Mutational analysis of a minibinder against Rhodococcus EspC

The target was the ESX-1 secretion-associated protein EspC from Rhodococcus.

Target sequence: MSKELWVDPADLDGLARSLRELSVQTAPARTYLDRWLSLSTASGRAFFEVTKSIAEVRNRLDENYATLGSLSDRSATELETTANMYRTTDHDYAAKLDRTYVGEK

Starting binder sequence: SELKKEHAKTPGGAEEAKKKDEIMGKIKGPFEELKVIRQILIDIVNDDNESDDAKEKSKEIIRKISHVLNNPPKV

Predicted starting complex, target first:
Amino acid sequence: MSKELWVDPADLDGLARSLRELSVQTAPARTYLDRWLSLSTASGRAFFEVTKSIAEVRNRLDENYATLGSLSDRSATELETTANMYRTTDHDYAAKLDRTYVGEK
Amino acid sequence: SELKKEHAKTPGGAEEAKKKDEIMGKIKGPFEELKVIRQILIDIVNDDNESDDAKEKSKEIIRKISHVLNNPPKV
């Protein structure tokens, strides 16, 4: 079996960190959109349809960022678990290689 | 690329990256809708048949939409 079948766990940890940062940033994104796209529904009878459309867009954005946050957090956890599994296997393989190469000395 | 193919035995980041890309794509759609809504408001501002109150409120909303479009969340 080729040793090149193994993944570098640090690359998985790096991706997990990026996904965790993405997840953390979805909360301020939702707050920002709520602040800037929330309009009083009691204002302006002439613009009821426009304010309704903006509220619908705001709600869909809020939902999508919430989903992105949840998905990114779960994905980061799964990648960390996978990295630890590879790290354990890679550590065992490196220890075996050390006994072969270093122990011969 | 070839190392990623060798990870077919292990659930990998490729499937998770695909899911992330899908939801990021769903976020872009509503921002394009804001551009359409902004154009409708611009047309109201330029319509001589619209009241001064309607035009002023449209300008305020245009300003808010423009801010969001020019400064999208970093996510």

All structures and changes in binding described here were predicted by a computational model, and none was measured.

The first variant carried I27A, in helix 1 of the binder, where the isoleucine lay against target N64 and Y65. It scored far below the starting design, which remained the baseline. The alanine variant could not be placed reliably on the target, so its contacts were uncertain. Alanine has only a methyl side chain, and the truncation probably removed nonpolar bulk that helped seat the helix against the target's tyrosine ring.

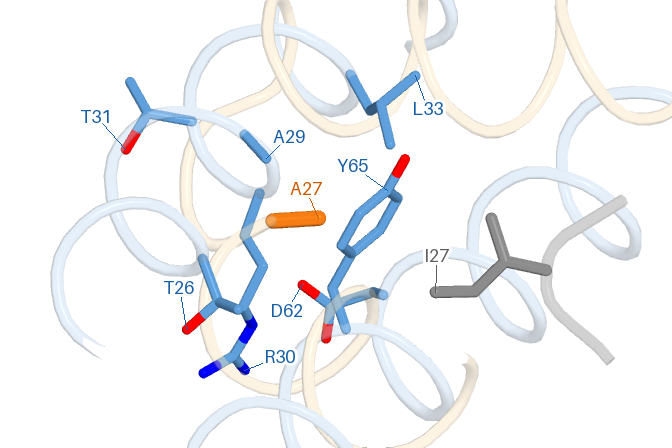
I27A, overlaid on the baseline pose near target A29, L33 and Y65, with the old side chain in gray, the new one in orange and target residues in blue. Throughout, dashed lines are the polar contacts of just the one model drawn; the text goes by what most predictions agree on, which may be fewer bonds.

I27L replaced the same isoleucine, next to target N64 and Y65, with its differently branched isomer. The mutation was predicted to be harmless but offered no advantage, and the baseline was kept. Leucine touched both target residues, suggesting that a hydrophobic side chain of equal size could fill the site, at least in this sequence background.

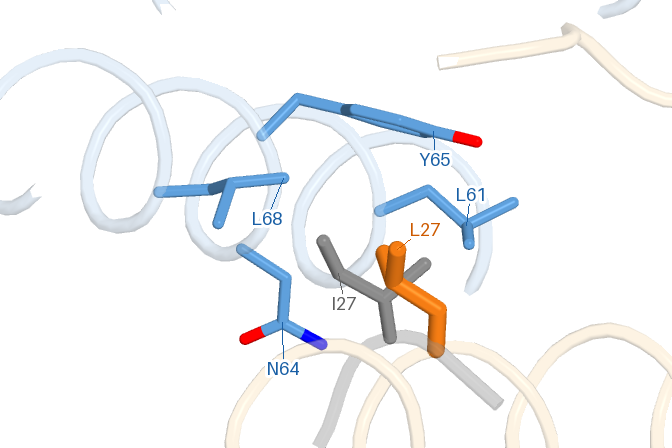
I27L beside target L61, N64, Y65 and L68.

K57E reversed the charge of a helix 2 residue that rested on F47, in a loop of the target. It was predicted to boost binding greatly, and the variant became the baseline. The glutamate kept the contact with target F47 while also packing against target S43 and forming a hydrogen bond with it. Elsewhere, binder H67 gained a backbone hydrogen bond to target Y32. A carboxylate is a good acceptor for a serine hydroxyl, but the benefit may also have come simply from removing a lysine that was poorly suited to this loop.

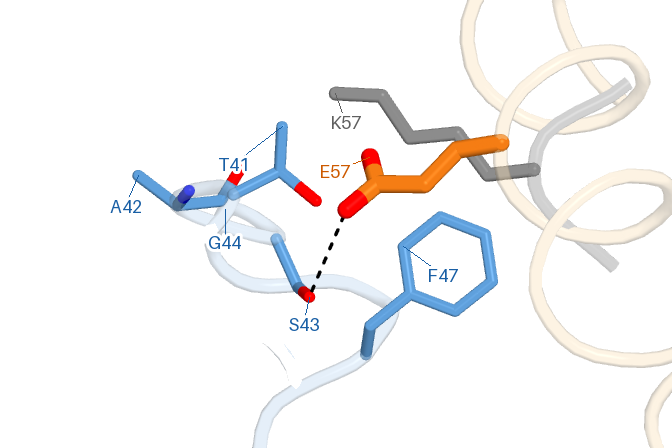
K57E with target T41, A42, S43, G44 and F47.

With K57E in place, L41H put a polar ring into helix 1 where leucine had contacted target V50. This variant was a much poorer predicted binder and was set aside. Histidine still reached target V50, and binder K64 gained a hydrogen bond to the backbone of target S38, so no lost contact explained the result. A plausible cause was the cost of shielding the histidine nitrogens from water against a valine side chain, which cannot hydrogen-bond to them.

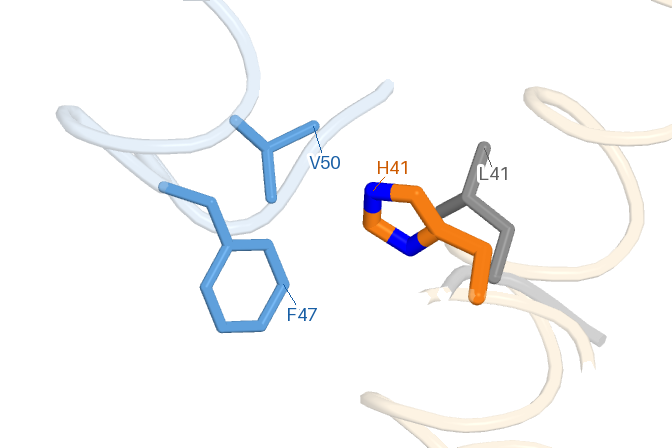
L41H next to target F47 and V50.

V75N altered the C-terminal residue of the binder, a loop valine nestled among target L22, Q25, T26 and Y65. The mutation was expected to reduce affinity sharply and was not retained. Asparagine only grazed target L22, and the other contacts disappeared. Although close to valine in size, it carries an amide that prefers water, and it probably failed to hold the end of the chain in this partly hydrophobic site.

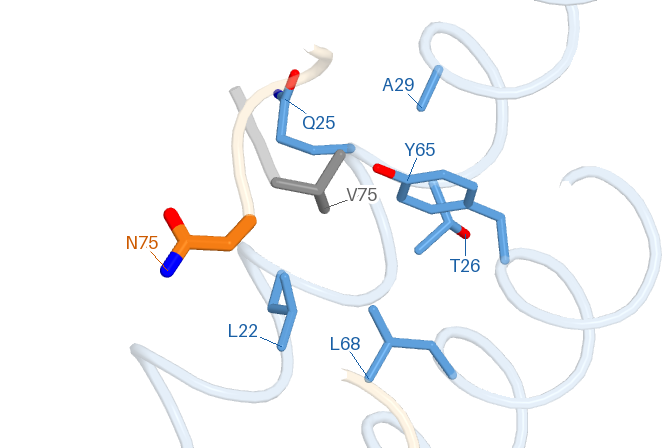
V75N among target L22, Q25, T26 and Y65.

E57Y exchanged the helix 2 glutamate, which hydrogen-bonded to target S43 and touched target F47, for an aromatic residue. Predicted binding was essentially unchanged, and E57 stayed in the baseline. Tyrosine lay against target A42, F47 and T51 and formed a hydrogen bond with the backbone of target S40, while binder K64 gained one with the backbone of target S38. Neither a negative charge nor the bond to target S43 therefore seemed essential. Either tyrosine compensated through its own contacts, or much of the earlier gain reflected the removal of lysine.

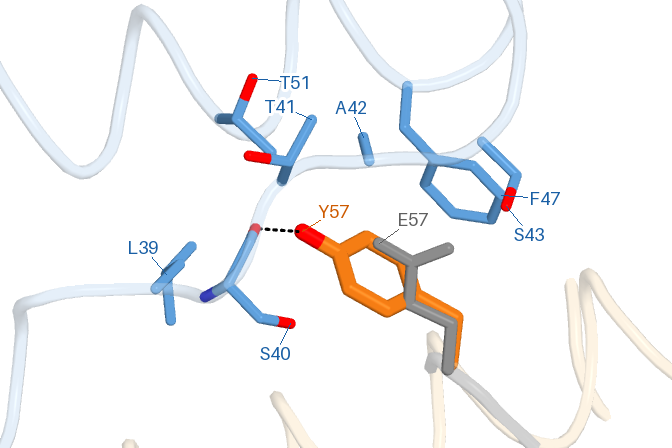
E57Y with target S40, A42, S43, F47 and T51.

E6H lay in a loop near the N terminus of the binder, where the glutamate made no consistent contact with the target. The variant scored level with the baseline and was not carried forward. Histidine merely brushed target L15, and the position was probably too peripheral for its charge or shape to matter much.

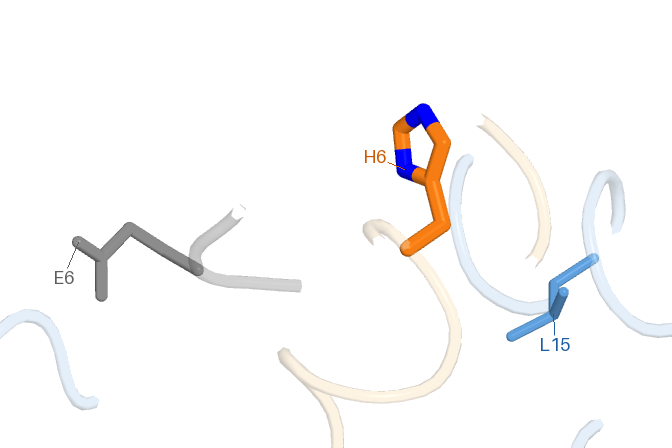
E6H near target L15, with the baseline binder overlaid on the variant's pose.

H67K changed a helix 2 histidine that packed against target Y32 and W36 and made a backbone hydrogen bond to the former. It was predicted to be very harmful, so histidine was kept. Lysine preserved the backbone bond and the contact with target W36, but neither it nor binder V68 packed against target Y32 any longer. A flat imidazole ring may fit this pair of aromatic residues in a way that a flexible, charged chain cannot.

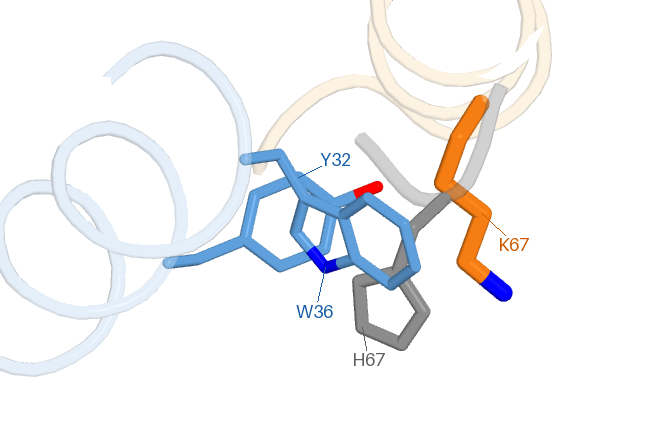
H67K beside target Y32 and W36.

I27L was then made in the baseline containing K57E, in which the helix 1 isoleucine contacted target Y65. Here the variant scored far below the baseline, and isoleucine was retained. Leucine touched target N64 and Y65, and binder H67 gained a hydrogen bond to target Y32, so the contacts did not account for the decline. The same mutation had been neutral in the starting design, which could reflect either a dependence on background or variability in the predictions. In either case, leucine was not a dependable substitute.

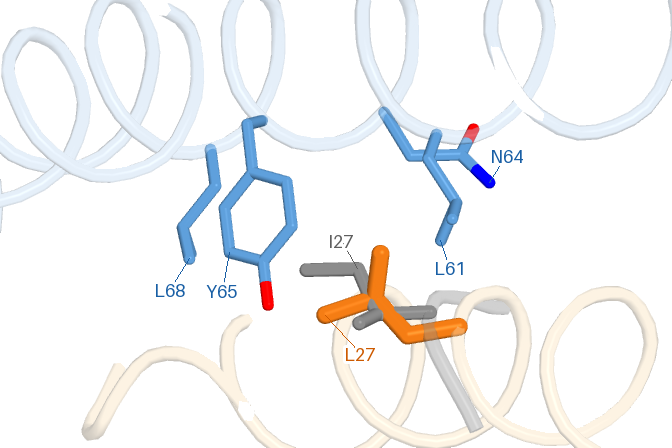
I27L in the K57E background, with target L61, N64, Y65 and L68.

I23M introduced a longer, unbranched side chain in helix 1, where isoleucine sat against target T67 and L68. No appreciable change in affinity was expected, and the baseline stood. Methionine maintained both contacts and extended to target N64. The site appeared to accept either hydrophobic shape, with the added reach perhaps offset by the cost of ordering a more flexible chain.

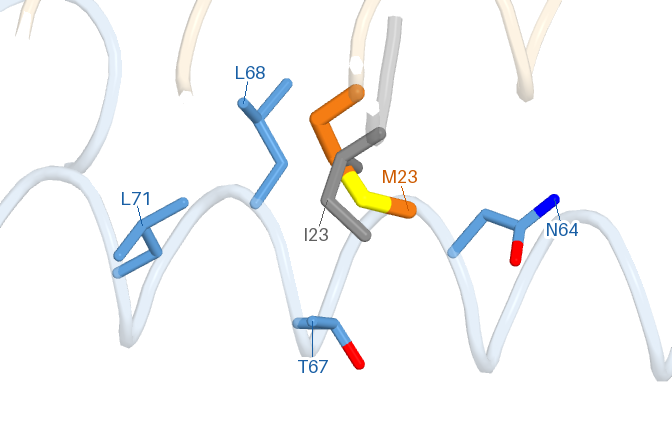
I23M alongside target N64, T67, L68 and L71.

I40W enlarged a helix 1 residue that made only glancing contact with target V50. The mutation was predicted to be neither helpful nor harmful and was not adopted. Despite its size, tryptophan only skimmed target V50 and S53. This position probably lay at the rim of the interface, where extra bulk could be accommodated without burying much surface.

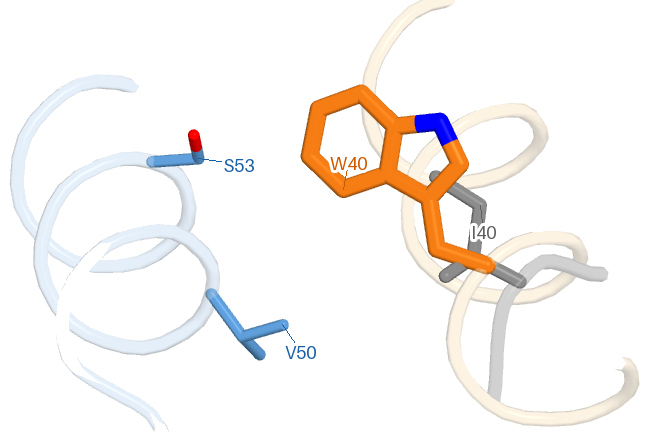
I40W near target V50 and S53.

L34A shortened a helix 1 leucine that contacted target L37 and V57. The variant was a poorer predicted binder, and leucine remained in the baseline. Alanine made no persistent contact with the target. The leucine had likely contributed by spanning the gap to those aliphatic side chains, a distance too great for a methyl group.

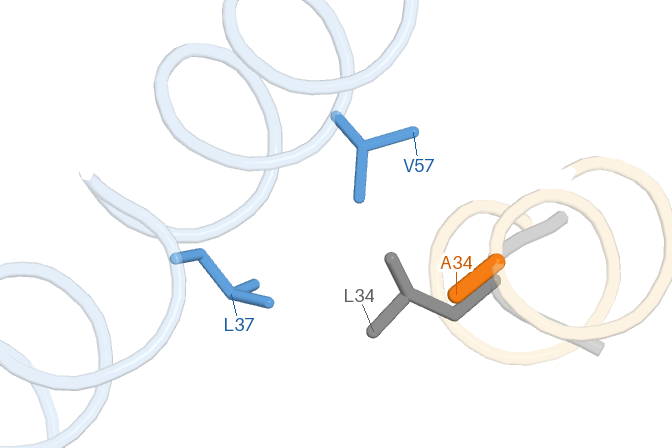
L34A opposite target L37 and V57.

H67R placed arginine at the helix 2 position where histidine met target Y32 and W36. It was predicted to diminish binding markedly and was discarded. Like lysine, arginine kept the backbone hydrogen bond to target Y32 and the contact with target W36 but ceased to pack against the tyrosine. Its guanidinium group is planar, yet it is charged and sits at the end of a long chain, which may have prevented it from standing in for the compact ring.

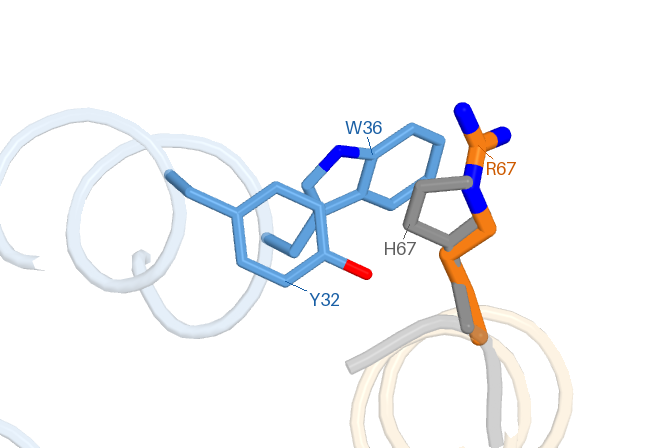
H67R with target Y32 and W36.

H67L substituted an uncharged, aliphatic residue for the same histidine beside target Y32 and W36. A large reduction in affinity was expected, and the baseline again kept H67. The model gave no trustworthy arrangement of this complex, leaving the contacts of leucine unknown. Because leucine fared badly too, positive charge alone could not explain the results at this position. The ring shape of histidine, possibly together with its hydrogen-bonding ability, was the more likely requirement.

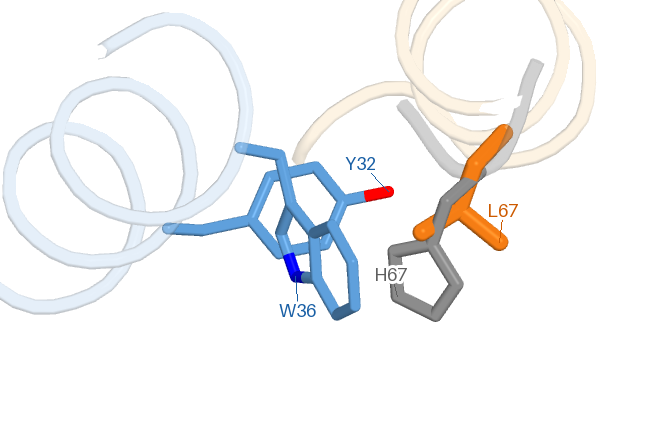
H67L shown with target Y32 and W36.

V75G removed the side chain with which the binder's C terminus engaged target L22, Q25, T26 and Y65. The variant scored far below the baseline and was not kept. Its position on the target could not be established with confidence. Taken with V75N, the result suggested that the terminal valine served as a nonpolar anchor, which neither a polar side chain nor a bare, flexible backbone could replace.

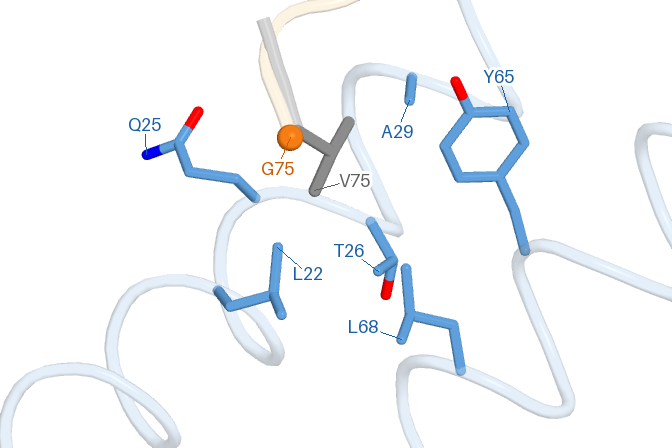
V75G with target L22, Q25, T26 and Y65.

P30L replaced a proline within helix 1 that touched target R60 and L61. The mutation was predicted to be helpful and joined K57E in the baseline. Leucine retained both contacts and also reached target V57. Nearby, binder K26 traded its backbone hydrogen bond to target N64 for a packing contact with that residue. The gain may have come from fuller coverage of the hydrophobic patch formed by target V57 and L61. Proline also lacks the amide hydrogen needed for regular helical bonding, so its replacement could have steadied the helix.

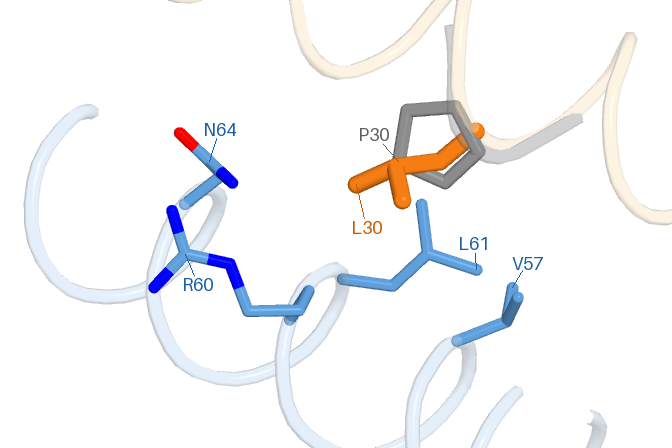
P30L facing target V57, R60, L61 and N64.

In the K57E+P30L baseline, K20M changed a helix 1 lysine that ran along target L19, L68 and L71 and hydrogen-bonded to target S75. The variant scored about the same as the baseline, which was left unchanged. Methionine preserved the leucine contacts but lost the hydrogen bond. The lysine may have contributed mainly through its hydrocarbon stem, or a better nonpolar match may have balanced the missing bond.

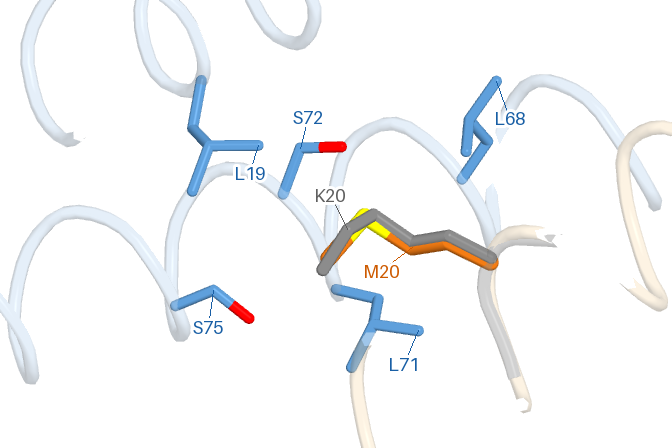
K20M among target L19, L68, L71 and S75.

K20F put an aromatic ring in place of that lysine, amid its contacts with target L19, L68, L71 and S75. This mutation was predicted to be harmless, with no clear benefit, and lysine was retained. Phenylalanine contacted the same leucines and target S72 but made no hydrogen bond to target S75, and binder E6 came to rest against target L15. The site seemed to accommodate several side chains with substantial hydrocarbon surface without rewarding a larger one.

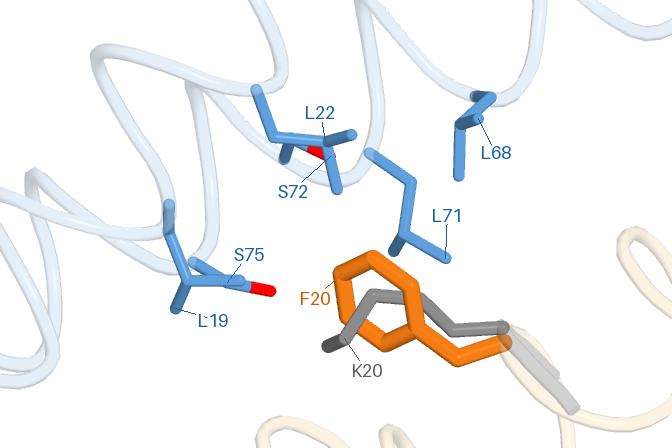
K20F among target L19, L68, L71, S72 and S75.

T10Y altered a loop threonine near the binder's N terminus that had no stable partner on the target. Affinity was expected to stay much the same, and the mutation was not taken up. Tyrosine did pack against target V7 and L12, outside the main binding site. Contacts made from a potentially mobile loop may have been worth little more than the cost of holding it in place.

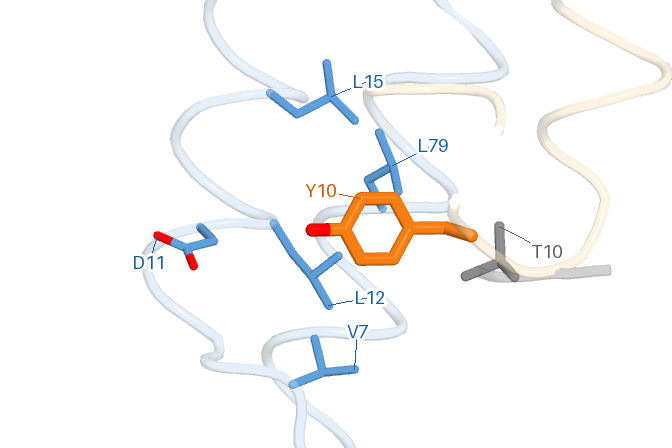
T10Y near target V7, D11, L12 and L15, with the baseline binder overlaid on the variant's pose.

The best design overall was K57E+P30L. It was a far better predicted binder than the starting design, and its interface was modelled with confidence.

Final binder sequence: SELKKEHAKTPGGAEEAKKKDEIMGKIKGLFEELKVIRQILIDIVNDDNESDDAKEESKEIIRKISHVLNNPPKV

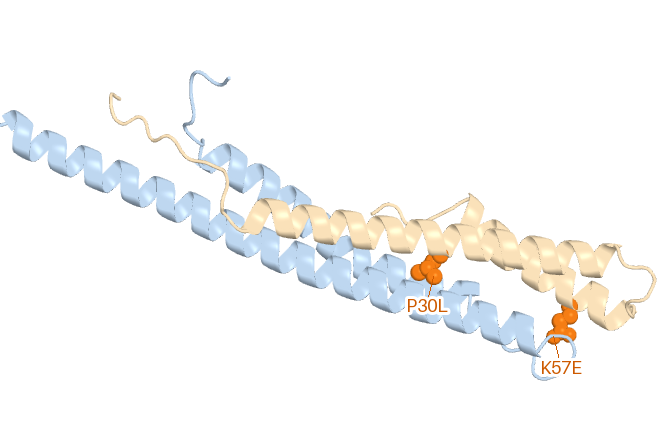
The complete final complex, with the target in pale blue, the binder in pale orange and the side chains introduced by K57E+P30L as orange spheres.

Taken together, the predictions favored a binder that laid a long, mostly nonpolar face along the helices of EspC. In binder helix 1, this meant isoleucine at position 27 against target N64 and Y65, leucine in preference to proline at 30 against target V57, R60 and L61, leucine at 34 against target L37 and V57, and leucine at 41 against target F47 and V50. In helix 2, they favored histidine at 67 beside target Y32 and W36, and glutamate or tyrosine over lysine at 57 beside the target loop bearing F47. Valine was preferred at binder position 75, where it appeared to fasten the C terminus among target L22, Q25, T26 and Y65. Binder F31, I37, I61, V68 and P73 also lined the modelled interface, but their preferences were not tested.

The predictions argued against trimming binder positions 27, 34 or 75 to very small residues, placing polar side chains at 41 or 75, and replacing H67 with lysine, arginine or leucine. Even the conservative I27L carried a risk. Binder positions 20 and 23 tolerated the hydrophobic alternatives tried, while larger rings at the peripheral positions 6, 10 and 40 brought no predicted gain. What the predictions favored was a close match of shape and polarity within the main interface, more than added contact around its edge.